# Single-residue variants of a nanobody against a YlxR domain-containing protein

The target was a YlxR domain-containing protein from Cyanophyceae.

Target sequence: MALKLHRRCVSCQSVALRDSFWRIVRVPIAQDHQILGDRDSKQFQIQLDDGIGRSAYLCKNLDCLQIAQKKNRLGRSLRTHIPPEIFDILKARL

Starting nanobody (VHH), numbered sequentially along the chain: QVQLVESGGGLVQPGGSLRLSCAASGFTFSTALMTWVRQAPGKGPEWIADIYRDVVPYRDDSTKGRFTISRDNAKNTLYLQMTSLKPEDTALYYCTAKLLDPVTKDVTGEYRGPGTQVTVSS

Structure prediction before any mutation:
């Protein structure tokens, strides 16, 4: 029996297989880490659907996307700022 | 009118590298959502990567990080740098542009180029 990896949507809390969600990943900026660390704490970038780091999952629909944007569900889950462009990209994927 | 023209494809040996270009005209390039897509014979289209403004969400599907998307807004050109090419990368590669309403962010237009063929063979 293969291991089933279930995840929970940050907006609606429904549980399903990982592949049914968008995966949003917080990834450290490795190449410039020392330079950026001079002015701020750690710097991160956001990747979609792959990457190594803290992850959040979101249903692939407009309702859950809007909840995540309005309630900052991705930012709270990933403990980082989410560029507004991420929501534009996800909306354009629908 | 909107035009997208890909170039840089061709025949290359396994392990080789190619840089694809997508020359764009007829729209504001810097604010469009630009995407590279490939389609092999007998398969459906496969999304490689996209870029929107200065955000490049990394997407490592079957390419496993071997392909890098970039843009040069001064030249209205989108790029795909491909390395460590394998026979399974053989496909027609094309770019797409989605134009977004500046307020609502709804897609107001969607365009694709004719593509450039990449063939990876010994």
């Amino acid at each position: 029996m293969a291991l089933k990896l279930h995840r929970r949507c940050v907006s609606c809390q429904s549980v399903a297989l990982r592949d049914s969600f968008w995966r949003i990943v917080r990834v450290p900026i490795a190449q410039d880490h020392q330079i950026l660390g001079d002015r701020d704490s750690k710097q991160f970038q956001i990747q979609l659907d792959d990457g190594i780091g803290r992850s959040a999952y979101l249903c692939k629909n407009l309702d859950c996307l809007q909840i995540a944007q309005k309630k900052n569900r991705l930012g709270r889950s990933l403990r980082t700022h989410i560029p507004p462009e991420i929501f534009d990209i996800l909306k354009a994927r629908l | 009118q909107v035009q997208l023209v890909e170039s840089g494809g061709g025949l290359v040996q396994p392990g080789g590298s190619l840089r694809l270009s997508c020359a764009a005209s007829g729209f504001t390039f810097s604010t469009a959502l630009m995407t590279w897509v490939r389609q092999a014979p007998g398969k459906g289209p496969e999304w490689i990567a996209d870029i929107y403004r200065d955000v490049v969400p990394y997407r490592d599907d079957s390419t496993k990080g071997r392909f890098t998307i970039s843009r040069d807004n001064a030249k209205n050109t989108l790029y795909l740098q491909m390395t460590s090419l394998k026979p399974e990368d053989t496909a027609l590669y094309y770019c797409t542009a989605k134009l977004l309403d500046p307020v609502t962010k709804d897609v107001t237009g969607e365009y694709r180029g004719p593509g450039t063929q990449v063939t990876v063979s010994s």

All structures and binding effects described here were computed rather than measured.

## Step 1: Pro57Val

The first change placed valine at binder position 57 in CDR2, where proline had rested against target Leu48 and Ile89. Predicted affinity increased, and the variant became the working design.

Val57 contacted target Gln47. Elsewhere, binder Trp47, Asp50 and Val55 gained contacts with target Leu48, Ile89 and Pro83, respectively. Valine suits an extended backbone and lacks the constraint of the proline ring, which may have let CDR2 settle better beside the target strand.

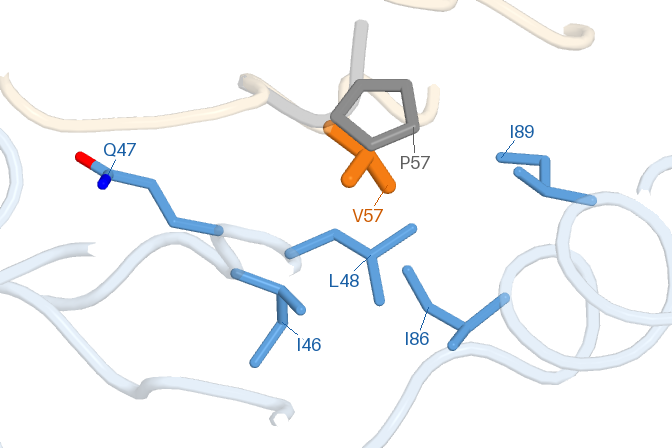
Pro57Val, with the old side chain in gray, the new one in orange, and target Ile46, Gln47, Leu48, Ile86 and Ile89 in blue. Throughout, dashed lines are the polar contacts of just the one model drawn; only those that persist from model to model count as bonds in the text.

## Step 2: Asp50Arg

Binder Asp50 in CDR2, which touched target Ile89 and formed a salt bridge with target Arg93, was changed to arginine. The calculation strongly disfavored this, and aspartate was retained.

The variant could not be placed reliably on the target. Reversing the charge probably replaced attraction to Arg93 with repulsion, while also demanding more room.

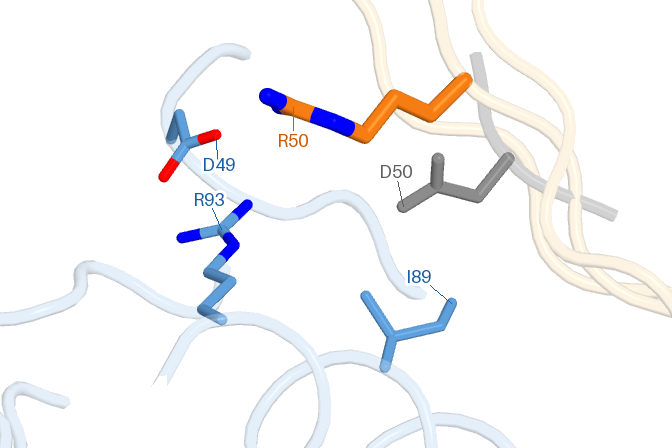
Asp50Arg in the binder, shown with target Asp49, Ile89 and Arg93.

## Step 3: Val56Ile

Isoleucine replaced binder Val56, a CDR2 residue that only grazed target Ile46. The modelled interaction became stronger, and Ile56 joined Val57 in the working design.

Contact with Ile46 remained marginal, but the surroundings shifted. Binder Tyr52 gained a hydrogen bond to target Asp88, binder Lys64 gained one to target Gln47, and binder Arg59 approached the like-charged target Arg93. Binder Trp47 lost contact with target Leu48 and Arg93, as did binder Asp50 with target Ile89. The direct contact did not explain the gain, which may have come from an adjustment of the loop.

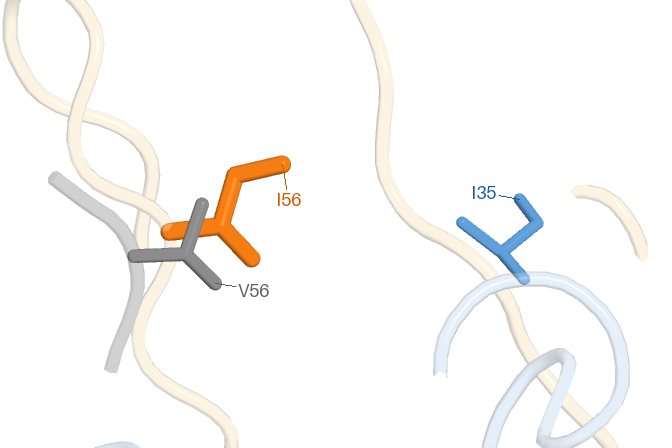
Val56Ile, shown with target Ile35.

## Step 4: Tyr58Arg

Binder Tyr58 in CDR2 lay against target Gln47 and shared a backbone-to-backbone hydrogen bond with target Leu48. Changing it to arginine was predicted to destabilize the complex, so tyrosine stayed.

Arg58 still touched Gln47, but the backbone bond disappeared. Other losses included the salt bridge from binder Arg59 to target Asp49, although binder Val55 and Val57 gained contacts with the target helix. The aromatic ring may have helped hold this segment in position for strand pairing.

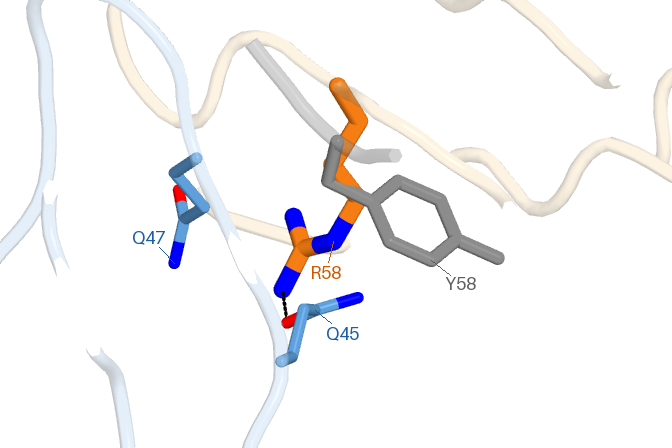
Tyr58Arg beside target Gln45 and Gln47.

## Step 5: Val57His

Histidine was tried in place of binder Val57, which by then contacted target Gln47 and Leu48. Predicted affinity decreased sharply, and the working design kept valine.

No dependable binding arrangement emerged. A plausible reading is that the larger, polar ring fitted poorly in a space that had accommodated compact, nonpolar proline and valine.

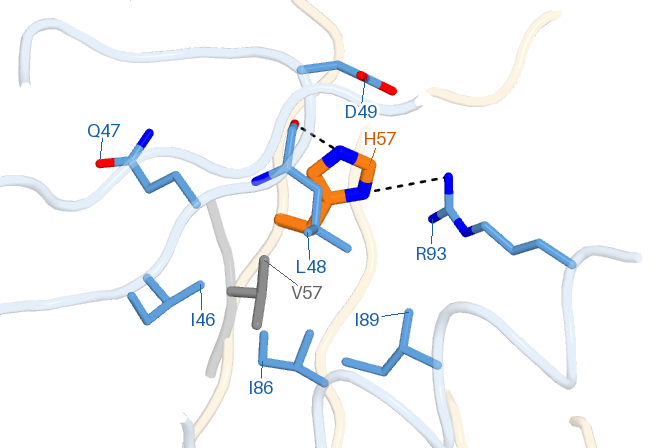
Val57His among target Ile46, Gln47, Leu48, Asp49, Ile86, Ile89 and Arg93.

## Step 6: Asp54Lys

Binder Asp54, a CDR2 residue without a persistent target contact, was changed to lysine. This was expected to hurt binding and was not carried forward.

Lys54 found no lasting partner either. The hydrogen bonds from binder Tyr52 to target Asp88 and from the binder Asp61 backbone to target Asp50 were lost, while some packing was gained elsewhere. The effect was presumably indirect, perhaps through the shape of the loop or added positive charge beside binder Arg53.

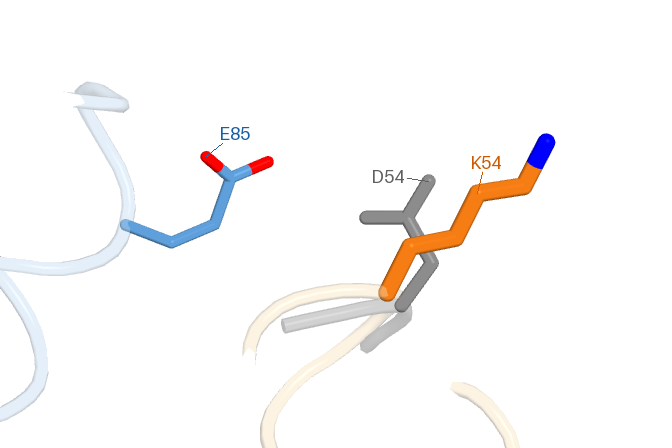
Asp54Lys, shown with target Glu85.

## Step 7: Arg53Tyr

Tyrosine replaced binder Arg53 in CDR2, which both leaned on target Glu85 and formed a salt bridge with it. The modelled interaction weakened, and arginine was kept.

Tyr53 remained against Glu85 but could not pair with its charge. Binder Lys64 also lost its hydrogen bond to target Gln47, while binder Val55 reached target Pro83 and Ile86. The packing apparently did not make up for the missing polar interactions.

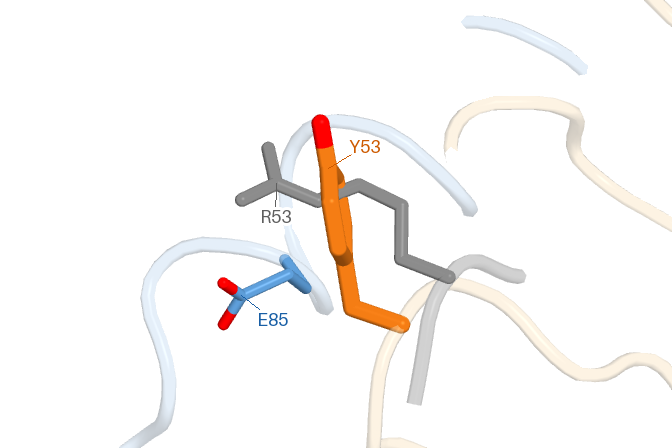
Arg53Tyr next to target Glu85.

## Step 8: Val107Phe

In CDR3, binder Val107 sat against target Ala92 and was changed to phenylalanine. A large decrease in predicted affinity followed, leaving the working design as it was.

Phe107 touched target Asp88 as well as Ala92. However, the binder Thr104 backbone lost its hydrogen bond to target Lys91, binder Tyr52 lost its bond to Asp88, and binder Asp61 moved off target Gly51. The ring was probably too bulky to lie against the helix without displacing its neighbors.

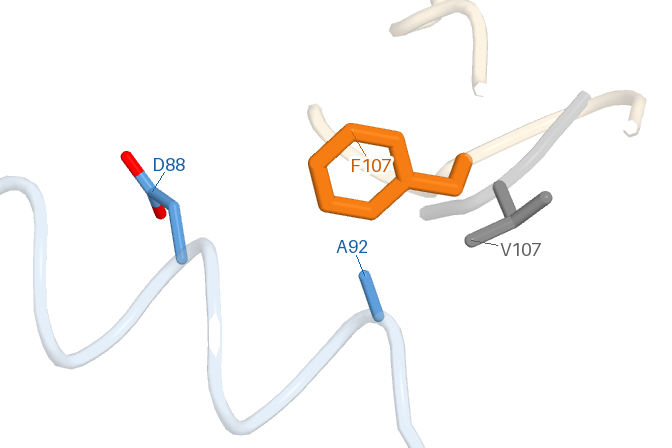
Val107Phe with target Asp88 and Ala92.

## Step 9: Arg59Ala

Binder Arg59 in CDR2 formed a salt bridge with target Asp49 while lying near the positive charge of target Arg93. Shortening it to alanine was predicted to destabilize the complex greatly, and the change was dropped.

Ala59 had no sustained contact with the target, and hydrogen bonds made by binder Tyr52 and the binder Asp61 backbone were also lost. The interaction with Asp49 seemed to be worth more than any relief from repulsion by Arg93.

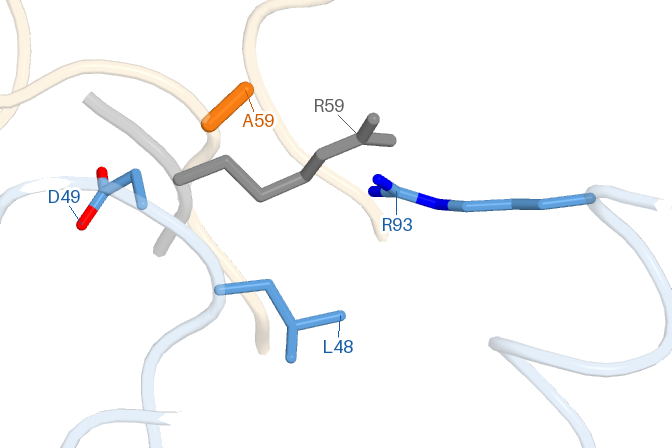
Arg59Ala with target Leu48, Asp49 and Arg93.

## Step 10: Arg59Leu

The same binder arginine, paired with target Asp49, was next changed to leucine. The calculation strongly disfavored the variant, so Arg59 remained.

Leu59 reached target Leu48 and Arg93, and binder Val55 and Tyr58 gained packing, but nothing replaced the salt bridge. Taken with the alanine result, this suggested that nonpolar contact could not substitute for a polar partner to Asp49.

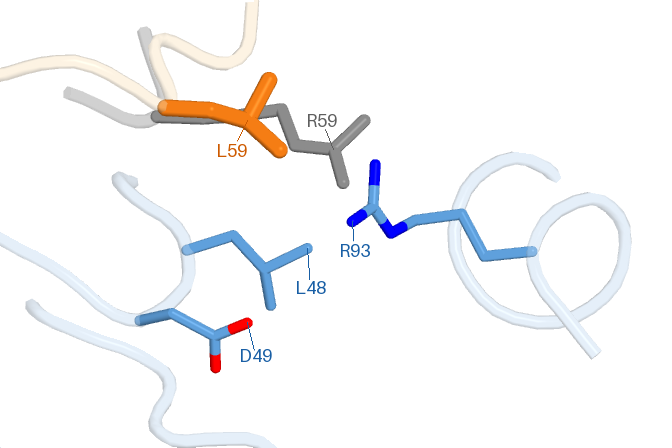
Arg59Leu alongside target Leu48, Asp49 and Arg93.

## Step 11: Asp106Trp

Tryptophan replaced binder Asp106, the CDR3 residue that formed a salt bridge with target Lys91. Predicted affinity decreased, and the change was set aside.

Trp106 lay against target Leu62 and Lys91. Its broad ring offered more surface but no negative charge, and the charge pair was probably the more valuable interaction here.

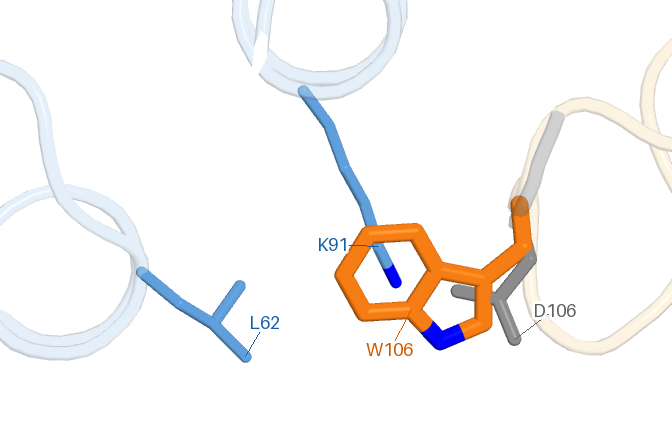
Asp106Trp with target Leu62 and Lys91.

## Step 12: Lys98Tyr

Binder Lys98 in CDR3 touched target Ala92 and donated a hydrogen bond to its backbone. A change to tyrosine was expected to hurt binding severely and was not adopted.

The position of the variant on the target was too uncertain to assign contacts. A flexible, positively charged lysine suits a backbone carbonyl near the end of a helix, and a rigid, neutral ring probably could not reproduce that interaction.

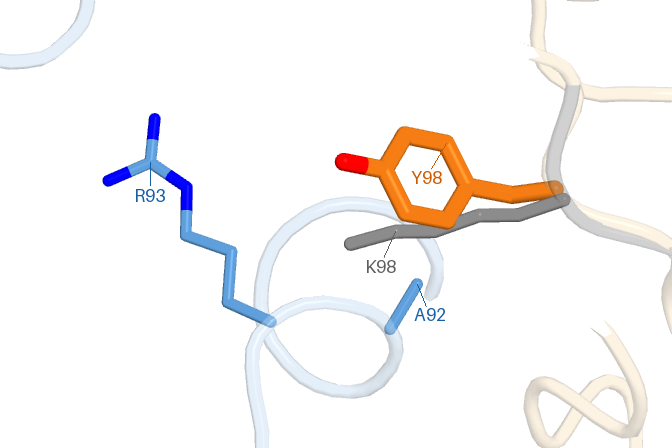
Lys98Tyr, overlaid on the working design's pose, with target Ala92 and Arg93.

## Step 13: Arg59Gln

Glutamine was substituted for binder Arg59, the partner of target Asp49 and neighbor of target Arg93. The modelled interaction became weaker, though less so than with alanine or leucine, and arginine was again retained.

Gln59 touched target Leu48 and formed hydrogen bonds with Asp49 and Arg93. Among other shifts, binder Val57 lost contact with target Gln47 and Leu48. The series suggested that engagement of Asp49 mattered, with a neutral hydrogen bond only partly replacing the salt bridge.

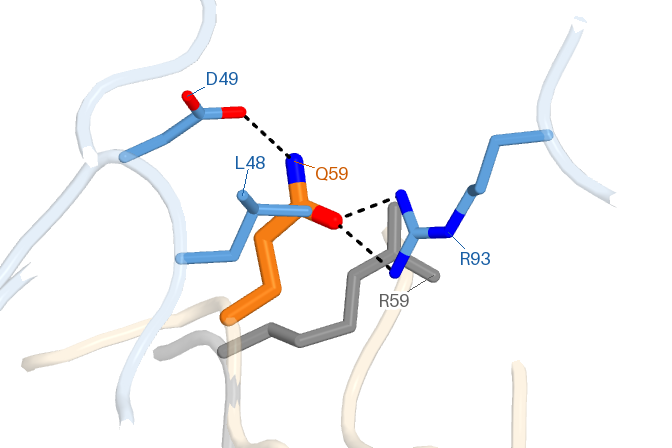
Arg59Gln near target Leu48, Asp49 and Arg93.

## Step 14: Arg53Gly

This step changed binder Arg53 to glycine, at the site of packing and charge pairing with target Glu85. Predicted affinity fell steeply, and the working design kept arginine.

Gly53 made no consistent target contact. Tyrosine had at least preserved the packing, which may explain its smaller penalty; glycine could also have made the loop more flexible.

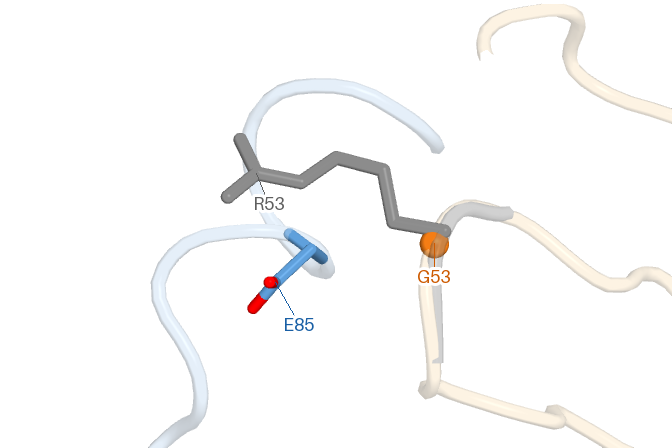
Arg53Gly, shown with target Glu85.

## Step 15: Lys98Pro

Proline replaced binder Lys98, whose side chain was hydrogen-bonded to the backbone of target Ala92. The change was predicted to be highly destabilizing to the complex and was discarded.

As with tyrosine, no reliable bound structure was obtained. Both changes removed the lysine amino group, a likely shared cause, and proline may additionally have distorted the base of CDR3.

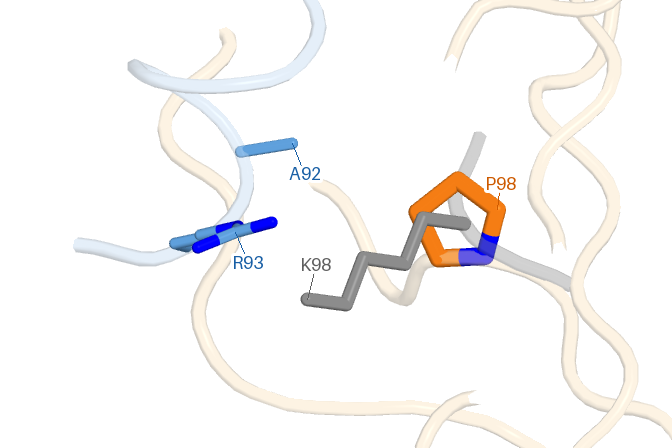
Lys98Pro, superimposed on the working design's pose, with target Ala92 and Arg93.

## Step 16: Val55Lys

Binder Val55 in CDR2, which rested on target Glu85, was changed to lysine. The calculation disfavored this by a wide margin, so valine stayed.

Although lysine might in principle have paired with Glu85, the prediction did not settle on a trustworthy binding mode. The cause was therefore uncertain. A long, charged side chain may have fitted poorly here, particularly as binder Arg53 already engaged that glutamate.

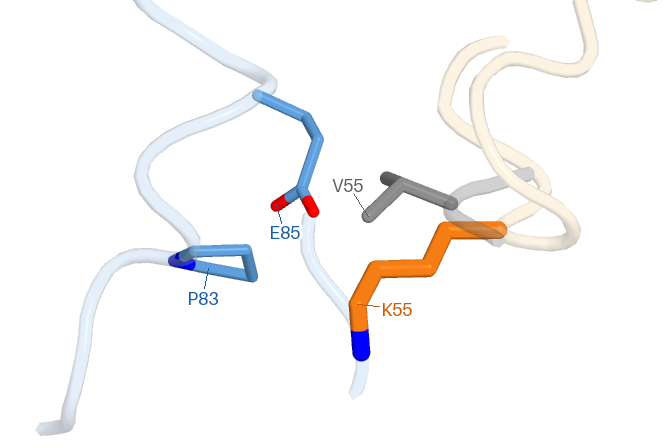
Val55Lys with target Pro83 and Glu85.

## Step 17: Val107Trp

Tryptophan was placed at binder position 107, where valine contacted target Ala92. The modelled interaction became much weaker, and the change was not kept.

Trp107 touched target Asp88 and Ala92 and donated a hydrogen bond to the Asp88 backbone. Meanwhile, binder Thr104 lost its backbone bond to target Lys91, and binder Lys105 and Asp61 lost contact with target Asp88 and Gly51, respectively. As with phenylalanine, a large ring seemed to gain its own contacts at the expense of the wider fit.

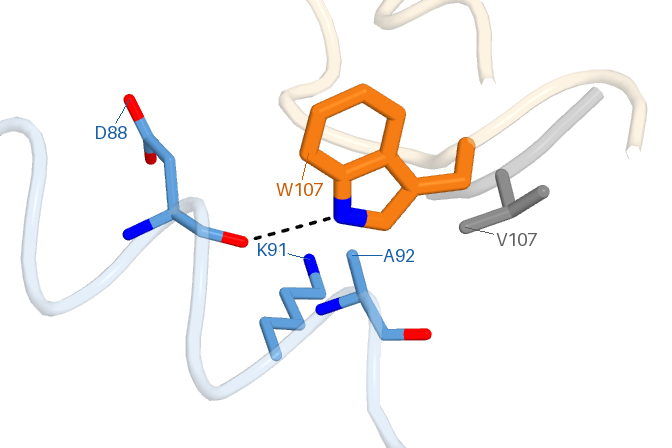
Val107Trp beside target Asp88, Lys91 and Ala92.

## Pro57Val with Val56Ile

The best design in the series carried Pro57Val and Val56Ile. The calculation strongly favored it over the starting nanobody, and its interface was predicted with confidence.

Final sequence: QVQLVESGGGLVQPGGSLRLSCAASGFTFSTALMTWVRQAPGKGPEWIADIYRDVIVYRDDSTKGRFTISRDNAKNTLYLQMTSLKPEDTALYYCTAKLLDPVTKDVTGEYRGPGTQVTVSS

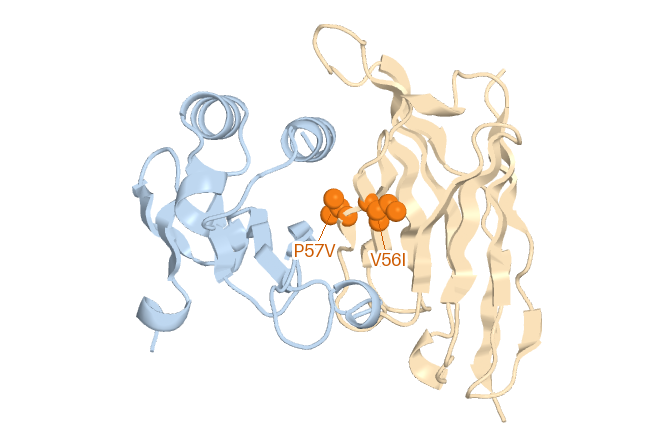
The whole final complex, with the target in pale blue, the binder in pale orange, and the Val56Ile and Pro57Val side chains as orange spheres.

## What the predictions favored against this target

The favored binder engaged both the target strand around Gln47 and Leu48 and the helix spanning Glu85 to Arg93. Along the strand, the predictions preferred compact, nonpolar valine at binder position 57, isoleucine at 56, and tyrosine at 58, whose backbone paired with target Leu48. Against the helix, they preferred valine at binder positions 55 and 107. Binder Leu33 and Tyr52 also met the helix, and framework residues Asp61 and Lys64 bonded to target Gln47, but these positions were not varied.

Charged side chains appeared to anchor this arrangement. The calculation favored binder Arg53 opposite target Glu85, binder Arg59 opposite target Asp49, binder Asp106 opposite target Lys91, and binder Lys98 at the backbone of target Ala92. It also preferred aspartate to the basic residues tried at binder positions 50 and 54, although neither aspartate held a steady contact in the final model.

The predictions argued against trading salt bridges for packing, placing bulky rings at binder positions 57 or 107, putting lysine at 55, or giving up the lysine at 98. The favored changes were modest aliphatic substitutions in CDR2 that left the charged residues in place.